Side-chain replacements in an antibody Fv modelled against ribosome-binding factor A

A lone glutamate stands among the arginines of a helix near the N terminus of ribosome-binding factor A from Brockia lithotrophica. This strongly basic helix, together with the end of a later helix and nearby strand and loop residues, forms the site considered here. The binder is an antibody Fv of 229 residues. Every structure and every statement about binding comes from computation, and nothing has been measured.

Target sequence: MGKVRAMRVAEGIRREVGELLLRGVKDPRLKHFHVTRVEVSQDLSVARVHVGFLGPEAEEAAAFAALERAAGFFRSEVGKVLGLRHAPEIRFHLDPSARHSQRIQELLREVREEASASPGFAQDSQEPERGTFEEPHG

Starting Fv: VH: EVQLVESGGGLVQPGGSLRLSCSASGFTFSYHFMHWVRQVPGKGLVWISFTAAEEDYTAYADSVRGRFIISRDNAKNTLYLEMNNLRGEDTAVYYCAREEIGYSDWGQGTLVTVSS VL: DIQLTQSPDSLAVSLGERATINCKSSQSLFDSPLGNNLLNWYQQRPGQPPRLLIHWASRRASGVPDRFSGSGFGTDFTLTITSLQAEDVAIYYCQQSFSEVPTFGQGTKLEIK

This is the structural model for those sequences.
């Protein structure tokens, strides 16, 4: 069993879940998630997908519950795209470090602009790939 | 459109050093393993090195281990190969490749010539 | 390292006919957790970089015509090109991603007879 194999599957899952969050889901609450990292068990049975939430704080809990309910959809799509005989079970975890980093960037932008309401939204360019993930401890 | 553009090749004397770069665009660079593969003109493909998406794992062919250093800068979408103590047998076209399943995208290559 | 031996080293085939290229691995490339044989095929036309044709023994990459097909299991793999066309003149390489150190076959040169 290879450490590199689990890493390759994790990178594939990160890519595909990220793409699904961006373009493959209809629920607008899920559009605020991004994948921070993915950890895959060595037997490829479980994938821990850590996610950050960049939406309004009041919406986070409901959005995450919706994401968890969609785990079967993500599992099915990941298995199909990556060609896995048995796709890993997808388990989402909310990553507070991504939230803290975004908040810090927002505060720095507000200080720089000297205005209370100037939220810029940065977009990254990307291929059809996406992923989100949360550690069990966070 | 996925593009990979290698640069930094050229003529160097034995024992010298070069640093190759591969500029990536058209995809999320930080999601992919990246590879260097070389080809002596008129000869076959030889894998050199890869780095995992977050640079948390690297691997090298025995022929270059200890002399070549792969690295990446995900903020700049750039892959690097630092080549030290170059030898005549290192003369080749060096390709940058993106891994999805297999090496789905390749650059056009950059020629490194090691000659007195 | 896993050695890949291709056969033949070269072949010439008439337009519209079938070409068959074999790749033999020094050990099995079947990865039980993935459920796949980790053997890929590449085409390299003169003066061009390699192009992925087949991944995981039998799966065509995006944009590859269906006249290209791969098969095999374990140690023995085959690339088949039906209805050979002029643009198929190239060197074909197999490559394994089973071990940490990927390796390529020596290449098979395909020419028009």

Numbering runs sequentially along each chain rather than by an antibody convention. Binder residues are marked VH or VL, and unmarked residues belong to the target. In the starting model, the VH loops lie along the helix from K3 to R15, including the glutamate, E11, while VL reaches V4, R5, L44 and G83. Each variant is built on and compared with the parent sequence, meaning the best design up to that point.

1. The first variant replaces F with V at VH position 27, in CDR-H1, where the phenylalanine has no persistent contact with the target. Applied to this binder, the replacement is predicted to be about neutral for binding, and the parent sequence is kept. The pose shifts, but the valine makes no lasting contact either. The position probably lies too far from the interface for the loss of the ring to matter much.

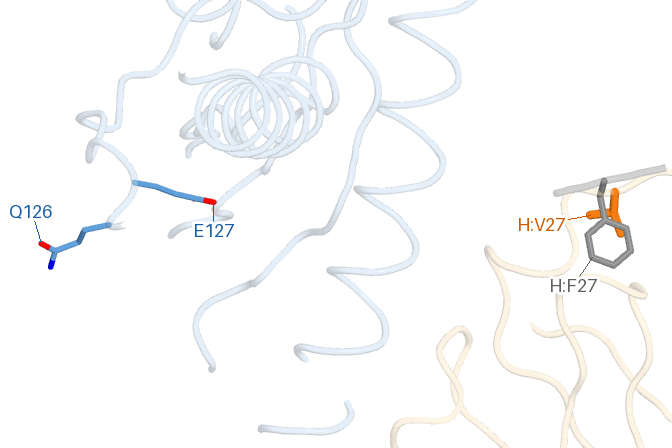
The F to V replacement at VH position 27, with the old side chain in gray, the new one in orange and target Q126 and E127 in blue. The close-ups each come from a single predicted structure, whose polar contacts are dashed; the text goes by what most predictions agree on, which may be fewer bonds.

2. The next replacement is Y to V at VH position 31, also in CDR-H1, where the tyrosine lies against R14 and R15. The variant is expected to keep roughly the affinity of the parent sequence and is not carried forward. In a shifted pose, the valine touches both arginines and its backbone forms a hydrogen bond to R15, while the backbone of VH A53 gains one to E11. An aromatic ring therefore seems dispensable here, although the added bonds bring no evident advantage.

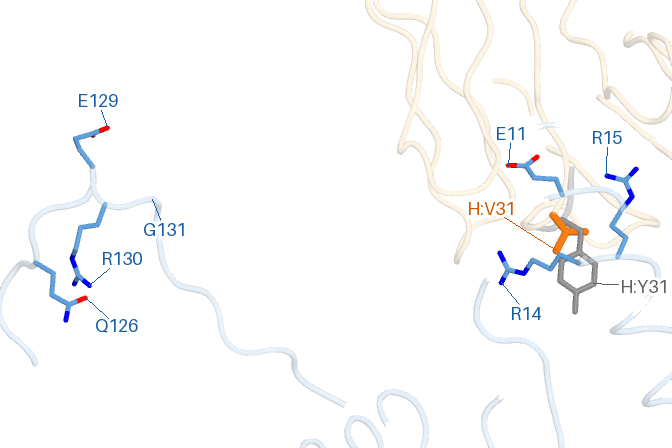
The Y to V replacement at VH position 31, shown with target residues including E11, R14 and R15.

3. This variant combines Y to K at VH position 31 with I to R at VH position 101. The tyrosine contacts R14 and R15, and the isoleucine, in CDR-H3, rests on L82. Judged against the parent sequence, the pair confers improved predicted binding, and both replacements are carried forward. VH K31 keeps the arginine contacts and makes a backbone hydrogen bond to R15. VH R101 still meets L82 and adds a hydrogen bond to the backbone of V81, near the end of a helix, where free carbonyl groups often accept a long, positively charged donor. As the pose shifts, VH E55 reaches M7, VL L34 gains contact with L84 and a backbone bond with R85, and VL P33 leaves R5. The V81 bond is a plausible contributor, but neither replacement is tested alone, so the gain belongs to the pair.

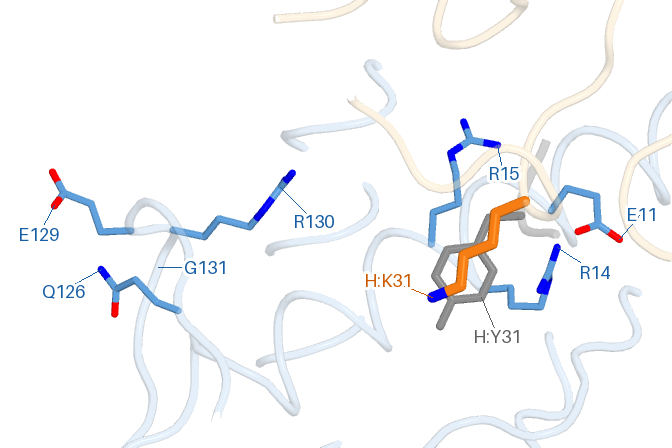
The Y to K replacement at VH position 31, shown with target residues including E11, R14 and R15.

4. Here Y to N at VH position 57 accompanies E to N at VH position 100. The tyrosine, in CDR-H2, covers V4 and M7, while the glutamate, in CDR-H3, bonds to R15 through its backbone and sits near the like-charged E16. Together the replacements are predicted to be strongly detrimental to binding, and the parent sequence stands. VH N100 bonds to R15 without the charge conflict, but VH N57 touches only M7. The contacts of VH E55 with M7, VL L34 with L84 and VL N36 with R85 also disappear. Lost nonpolar coverage may outweigh any electrostatic relief, though this variant cannot separate the two effects.

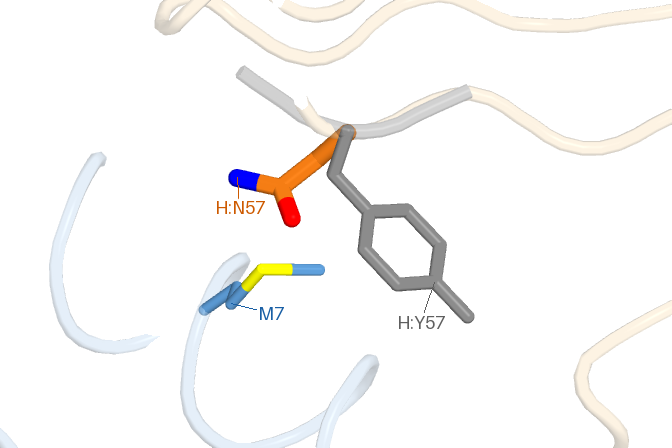
The Y to N replacement at VH position 57 beside target M7, with the earlier binder superimposed on the new pose.

5. The replacements are H to Q at VH position 32 and L to H at VL position 34. The histidine lies against R15. The leucine, in CDR-L1, sits among R5, V9, L44 and L84, and its backbone bonds with those of R85 and H86. The variant is expected to lose much of its affinity and is set aside. It cannot be placed reliably on the target, so no new contacts can be described. A polar imidazole may suit the leucine's largely hydrophobic surroundings poorly, but the glutamine could also be responsible.

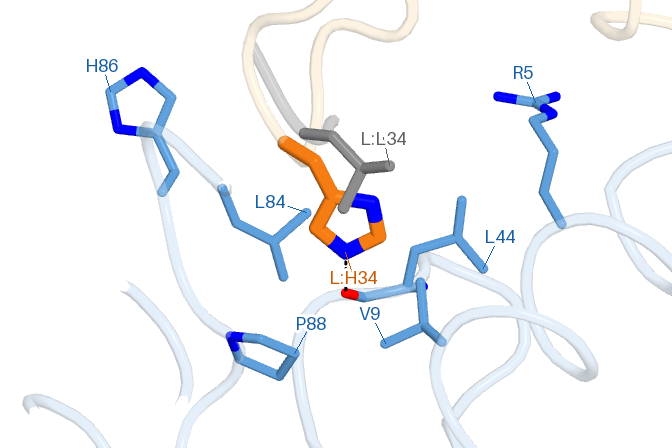
The L to H replacement at VL position 34, shown with target R5, V9, L44, L84, H86 and P88.

6. This variant replaces E with Q at VH position 54, in CDR-H2. The glutamate forms a salt bridge with R14, but also lies against the like-charged E11, to which its backbone is hydrogen-bonded. Relative to the parent sequence, the replacement confers improved binding in the model and is adopted. The glutamine contacts R14 and R37 and bonds to the backbone of V38 in the strand, while neighbouring VH E55 gains a salt bridge with R37. An amide avoids repulsion from E11 and can donate a hydrogen bond, which a carboxylate cannot. These advantages probably more than repay the lost bridge to R14.

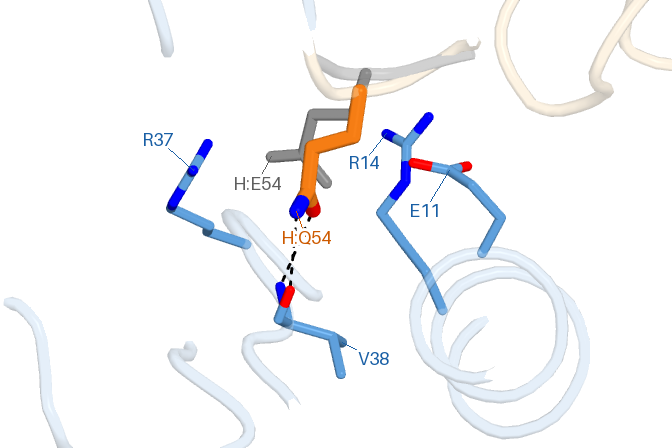
The E to Q replacement at VH position 54 with target E11, R14, R37 and V38, the earlier binder being superimposed on the new pose.

7. The replacement is F to Y at VH position 33, in CDR-H1, where the ring sits against M7, R8 and E11 on the helix face. It is predicted to be strongly detrimental to binding and is not retained. The variant yields no dependable model of the complex. Since the only addition is a hydroxyl group, the ring probably occupies a close-fitting space with no room, or no bonding partner, for a polar tip.

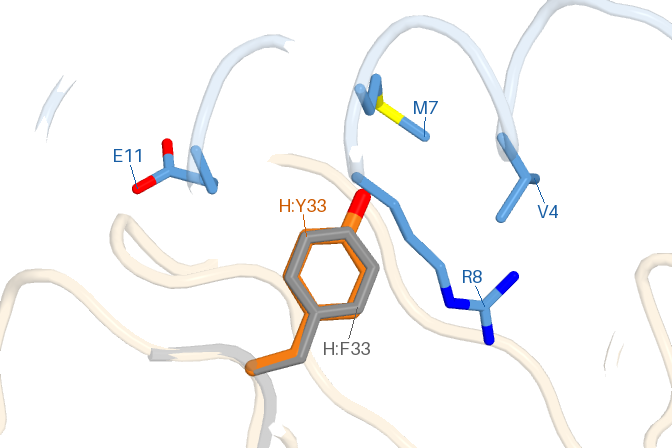
The F to Y replacement at VH position 33 with target V4, M7, R8 and E11, the variant being superimposed on the earlier pose.

8. F to Y at VH position 33 is now paired with R to L at VL position 59. The phenylalanine contacts M7, R8 and E11, and the arginine, in CDR-L2, lies against G83. This variant is expected to lose a great deal of affinity, leaving the parent sequence unchanged. Its position on the target is again uncertain. The tyrosine alone produces the same result, so the variant shows only that the leucine does not rescue it.

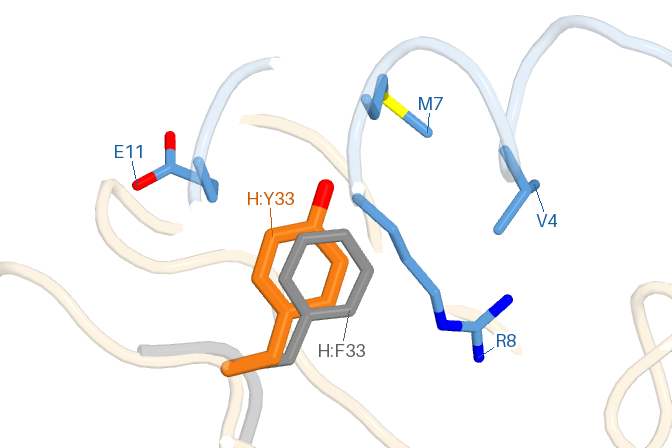
The F to Y replacement at VH position 33 in the double variant, superimposed on the earlier pose with target V4, M7, R8 and E11.

9. The next variant replaces E with L at VL position 100, in CDR-L3, where the glutamate touches V4. Judged against the parent sequence, it confers greatly diminished predicted binding and is discarded. The leucine also touches V4, but the pose shifts, and although VL P33 regains R5, VH Q54 loses R14, R37 and its bond to V38. The local contact does not explain the loss. One possibility is that the negative charge helps orient the Fv beside the basic start of the helix.

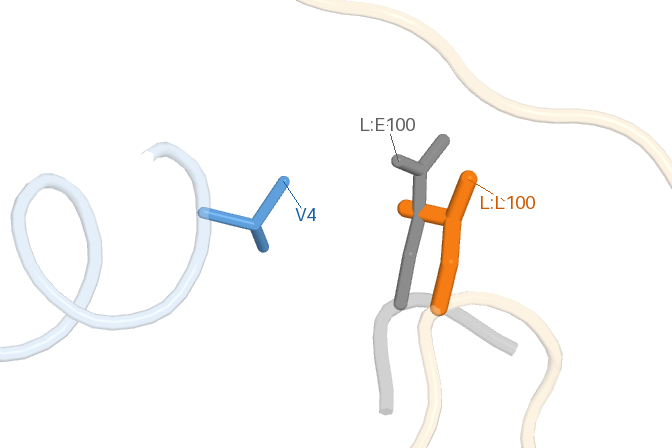
The E to L replacement at VL position 100, shown with target V4.

10. Y to N at VH position 57 is made alone, in a parent sequence whose tyrosine spans K3, V4 and M7. The replacement is predicted to be strongly detrimental to binding and is not kept. The asparagine reaches only M7. In the shifted pose VL P33 touches R5, but VH E55 loses M7, VH E100 loses its backbone bond to R15 and VL L34 loses V9. The short amide apparently cannot cover the start of the helix as the ring does, which could be enough to account for variant 4.

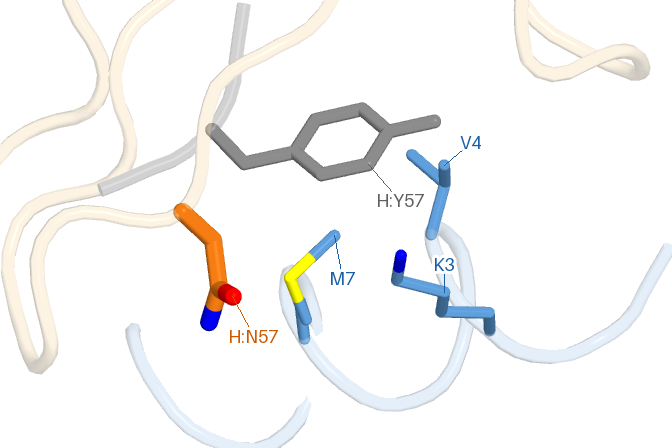
The Y to N replacement at VH position 57, shown with target K3, V4 and M7.

11. This variant replaces F with V at VH position 33, where the ring contacts M7, R8 and E11. It is expected to lose considerable affinity, and the phenylalanine stays. The valine touches only E11. VH F50 and VH A52 now meet M7, and VH A53 trades its packing against E11 for a backbone hydrogen bond, but VH E55 loses both M7 and the R37 salt bridge. Taken with the tyrosine result, this suggests a space that valine underfills and that phenylalanine matches closely.

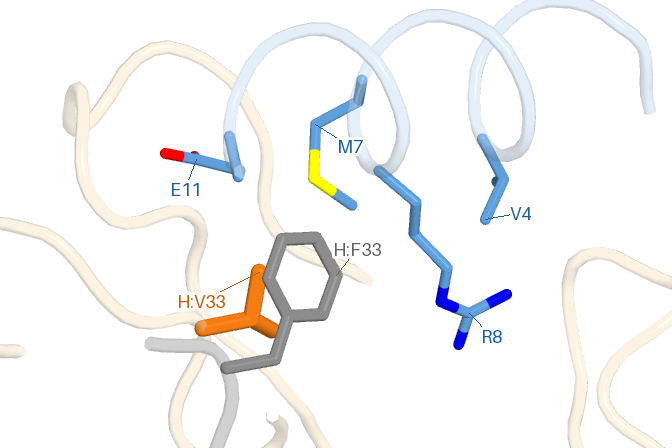
The F to V replacement at VH position 33, shown with target V4, M7, R8 and E11.

12. The replacement is H to Y at VH position 32, in CDR-H1, where the histidine lies against R15. Compared with the parent sequence, it confers improved modelled binding and is carried forward. The tyrosine meets the same arginine and VL P33 regains R5, while VH E100 loses its backbone bond to R15 and VL L34 loses V9 and L84. These exchanges offer no clear explanation of the gain. A larger, electron-rich ring may simply be a better partner for the arginine side chain.

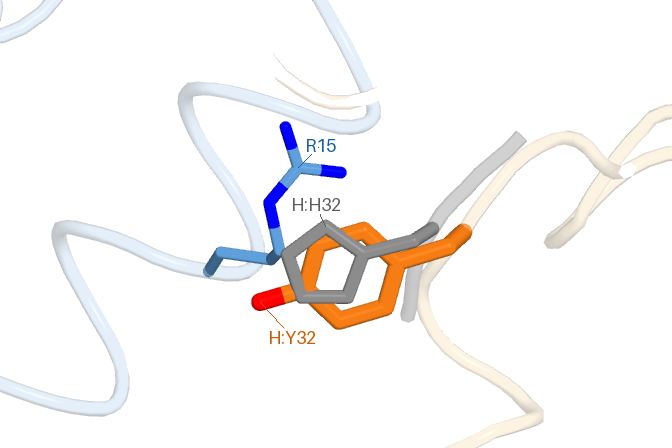
The H to Y replacement at VH position 32, shown with target R15.

13. Here F is replaced with Y at VH position 50, in CDR-H2, where the ring rests on V4. Applied to this binder, the replacement is predicted to be detrimental, though less so than the same change at VH position 33, and it is not adopted. The tyrosine only grazes V4 and R8. Its hydroxyl probably interferes with close nonpolar contact without finding a compensating hydrogen bond.

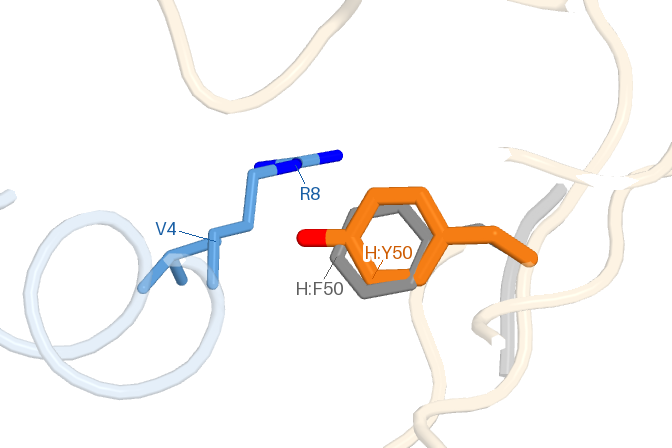
The F to Y replacement at VH position 50, shown with target V4 and R8.

14. This variant combines Y to V at VH position 57 with F to I at VL position 98. The tyrosine spans K3, V4 and M7, whereas the phenylalanine, in CDR-L3, only brushes M1. A large loss of affinity is expected, and the parent sequence remains. VL I98 is similarly marginal at M1, and VH V57 keeps only M7. The pose shifts, giving VL G35 a backbone bond to R85 and removing that of VH S30 to R14. The effects are not separated, but the resemblance to the asparagine variants suggests that VH position 57 needs reach that a small side chain lacks, whether polar or hydrophobic.

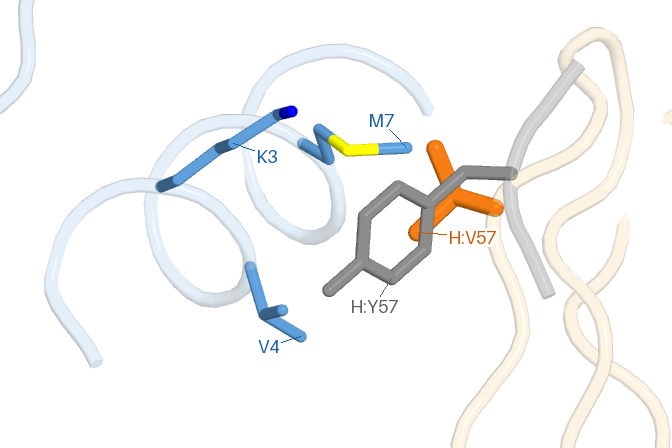
The Y to V replacement at VH position 57, shown with target K3, V4 and M7.

15. The replacement is D to L at VL position 31, in CDR-L1, where the aspartate lies against R5 and forms a salt bridge with it. Judged against the parent sequence, it confers greatly diminished predicted binding and is not retained. No trustworthy binding geometry emerges for the variant. Leucine cannot pair with the arginine's charge, so the salt bridge is probably an important anchor for VL.

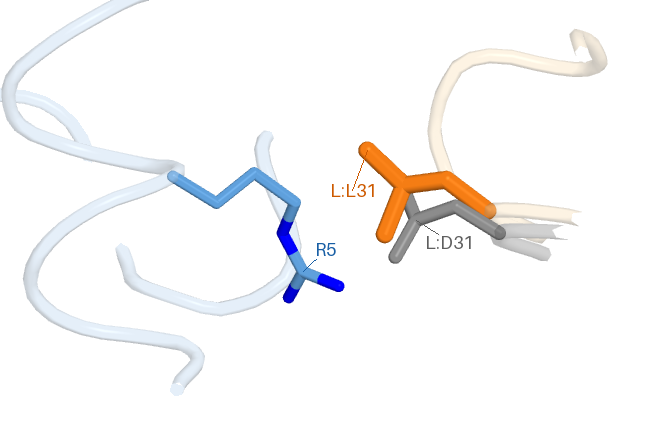
The D to L replacement at VL position 31 with target R5, the variant being superimposed on the earlier pose.

The best design overall is variant 12, which is predicted to bind far better than the starting Fv and has a confidently modelled interface. Its replacements all lie in VH: Y to K at position 31, H to Y at position 32, E to Q at position 54 and I to R at position 101.

Final Fv: VH: EVQLVESGGGLVQPGGSLRLSCSASGFTFSKYFMHWVRQVPGKGLVWISFTAAQEDYTAYADSVRGRFIISRDNAKNTLYLEMNNLRGEDTAVYYCAREERGYSDWGQGTLVTVSS VL: DIQLTQSPDSLAVSLGERATINCKSSQSLFDSPLGNNLLNWYQQRPGQPPRLLIHWASRRASGVPDRFSGSGFGTDFTLTITSLQAEDVAIYYCQQSFSEVPTFGQGTKLEIK

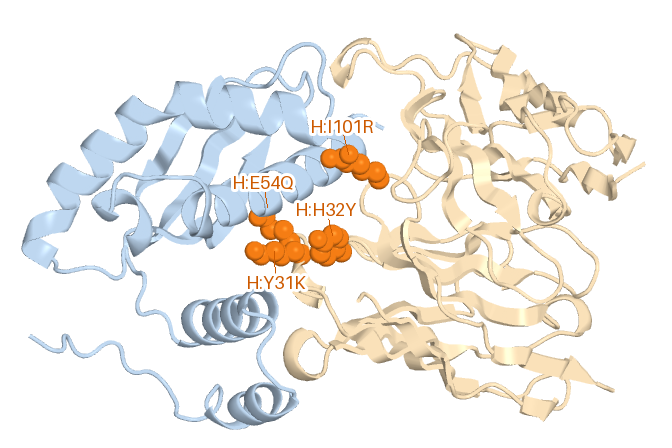
The whole final complex, with the target in pale blue, the binder in pale orange and the side chains that differ from the start as orange spheres.

Against this target, the predictions favor aromatic coverage of the N-terminal helix: VH Y57 over K3, V4 and M7, VH F33 against M7, R8 and E11, VH F50 on V4 and VH Y32 beside R15. They favor an acidic partner for R5 at VL position 31, glutamate over leucine at VL position 100, and a neutral amide at VH position 54, near E11 and the V38 backbone. VH K31 and VH R101, the latter bonding to the V81 backbone, are supported as a pair, and the case for keeping VL L34 also rests on a double variant. The salt bridges from VH E99 to R8 and VH E55 to R37 feature in the final model but are not directly tested. The predictions disfavor small side chains at VH positions 33 and 57, added hydroxyls at VH positions 33 and 50, leucine in place of the acidic residues at VL positions 31 and 100, and a carboxylate pressed against E11, even on so basic a surface.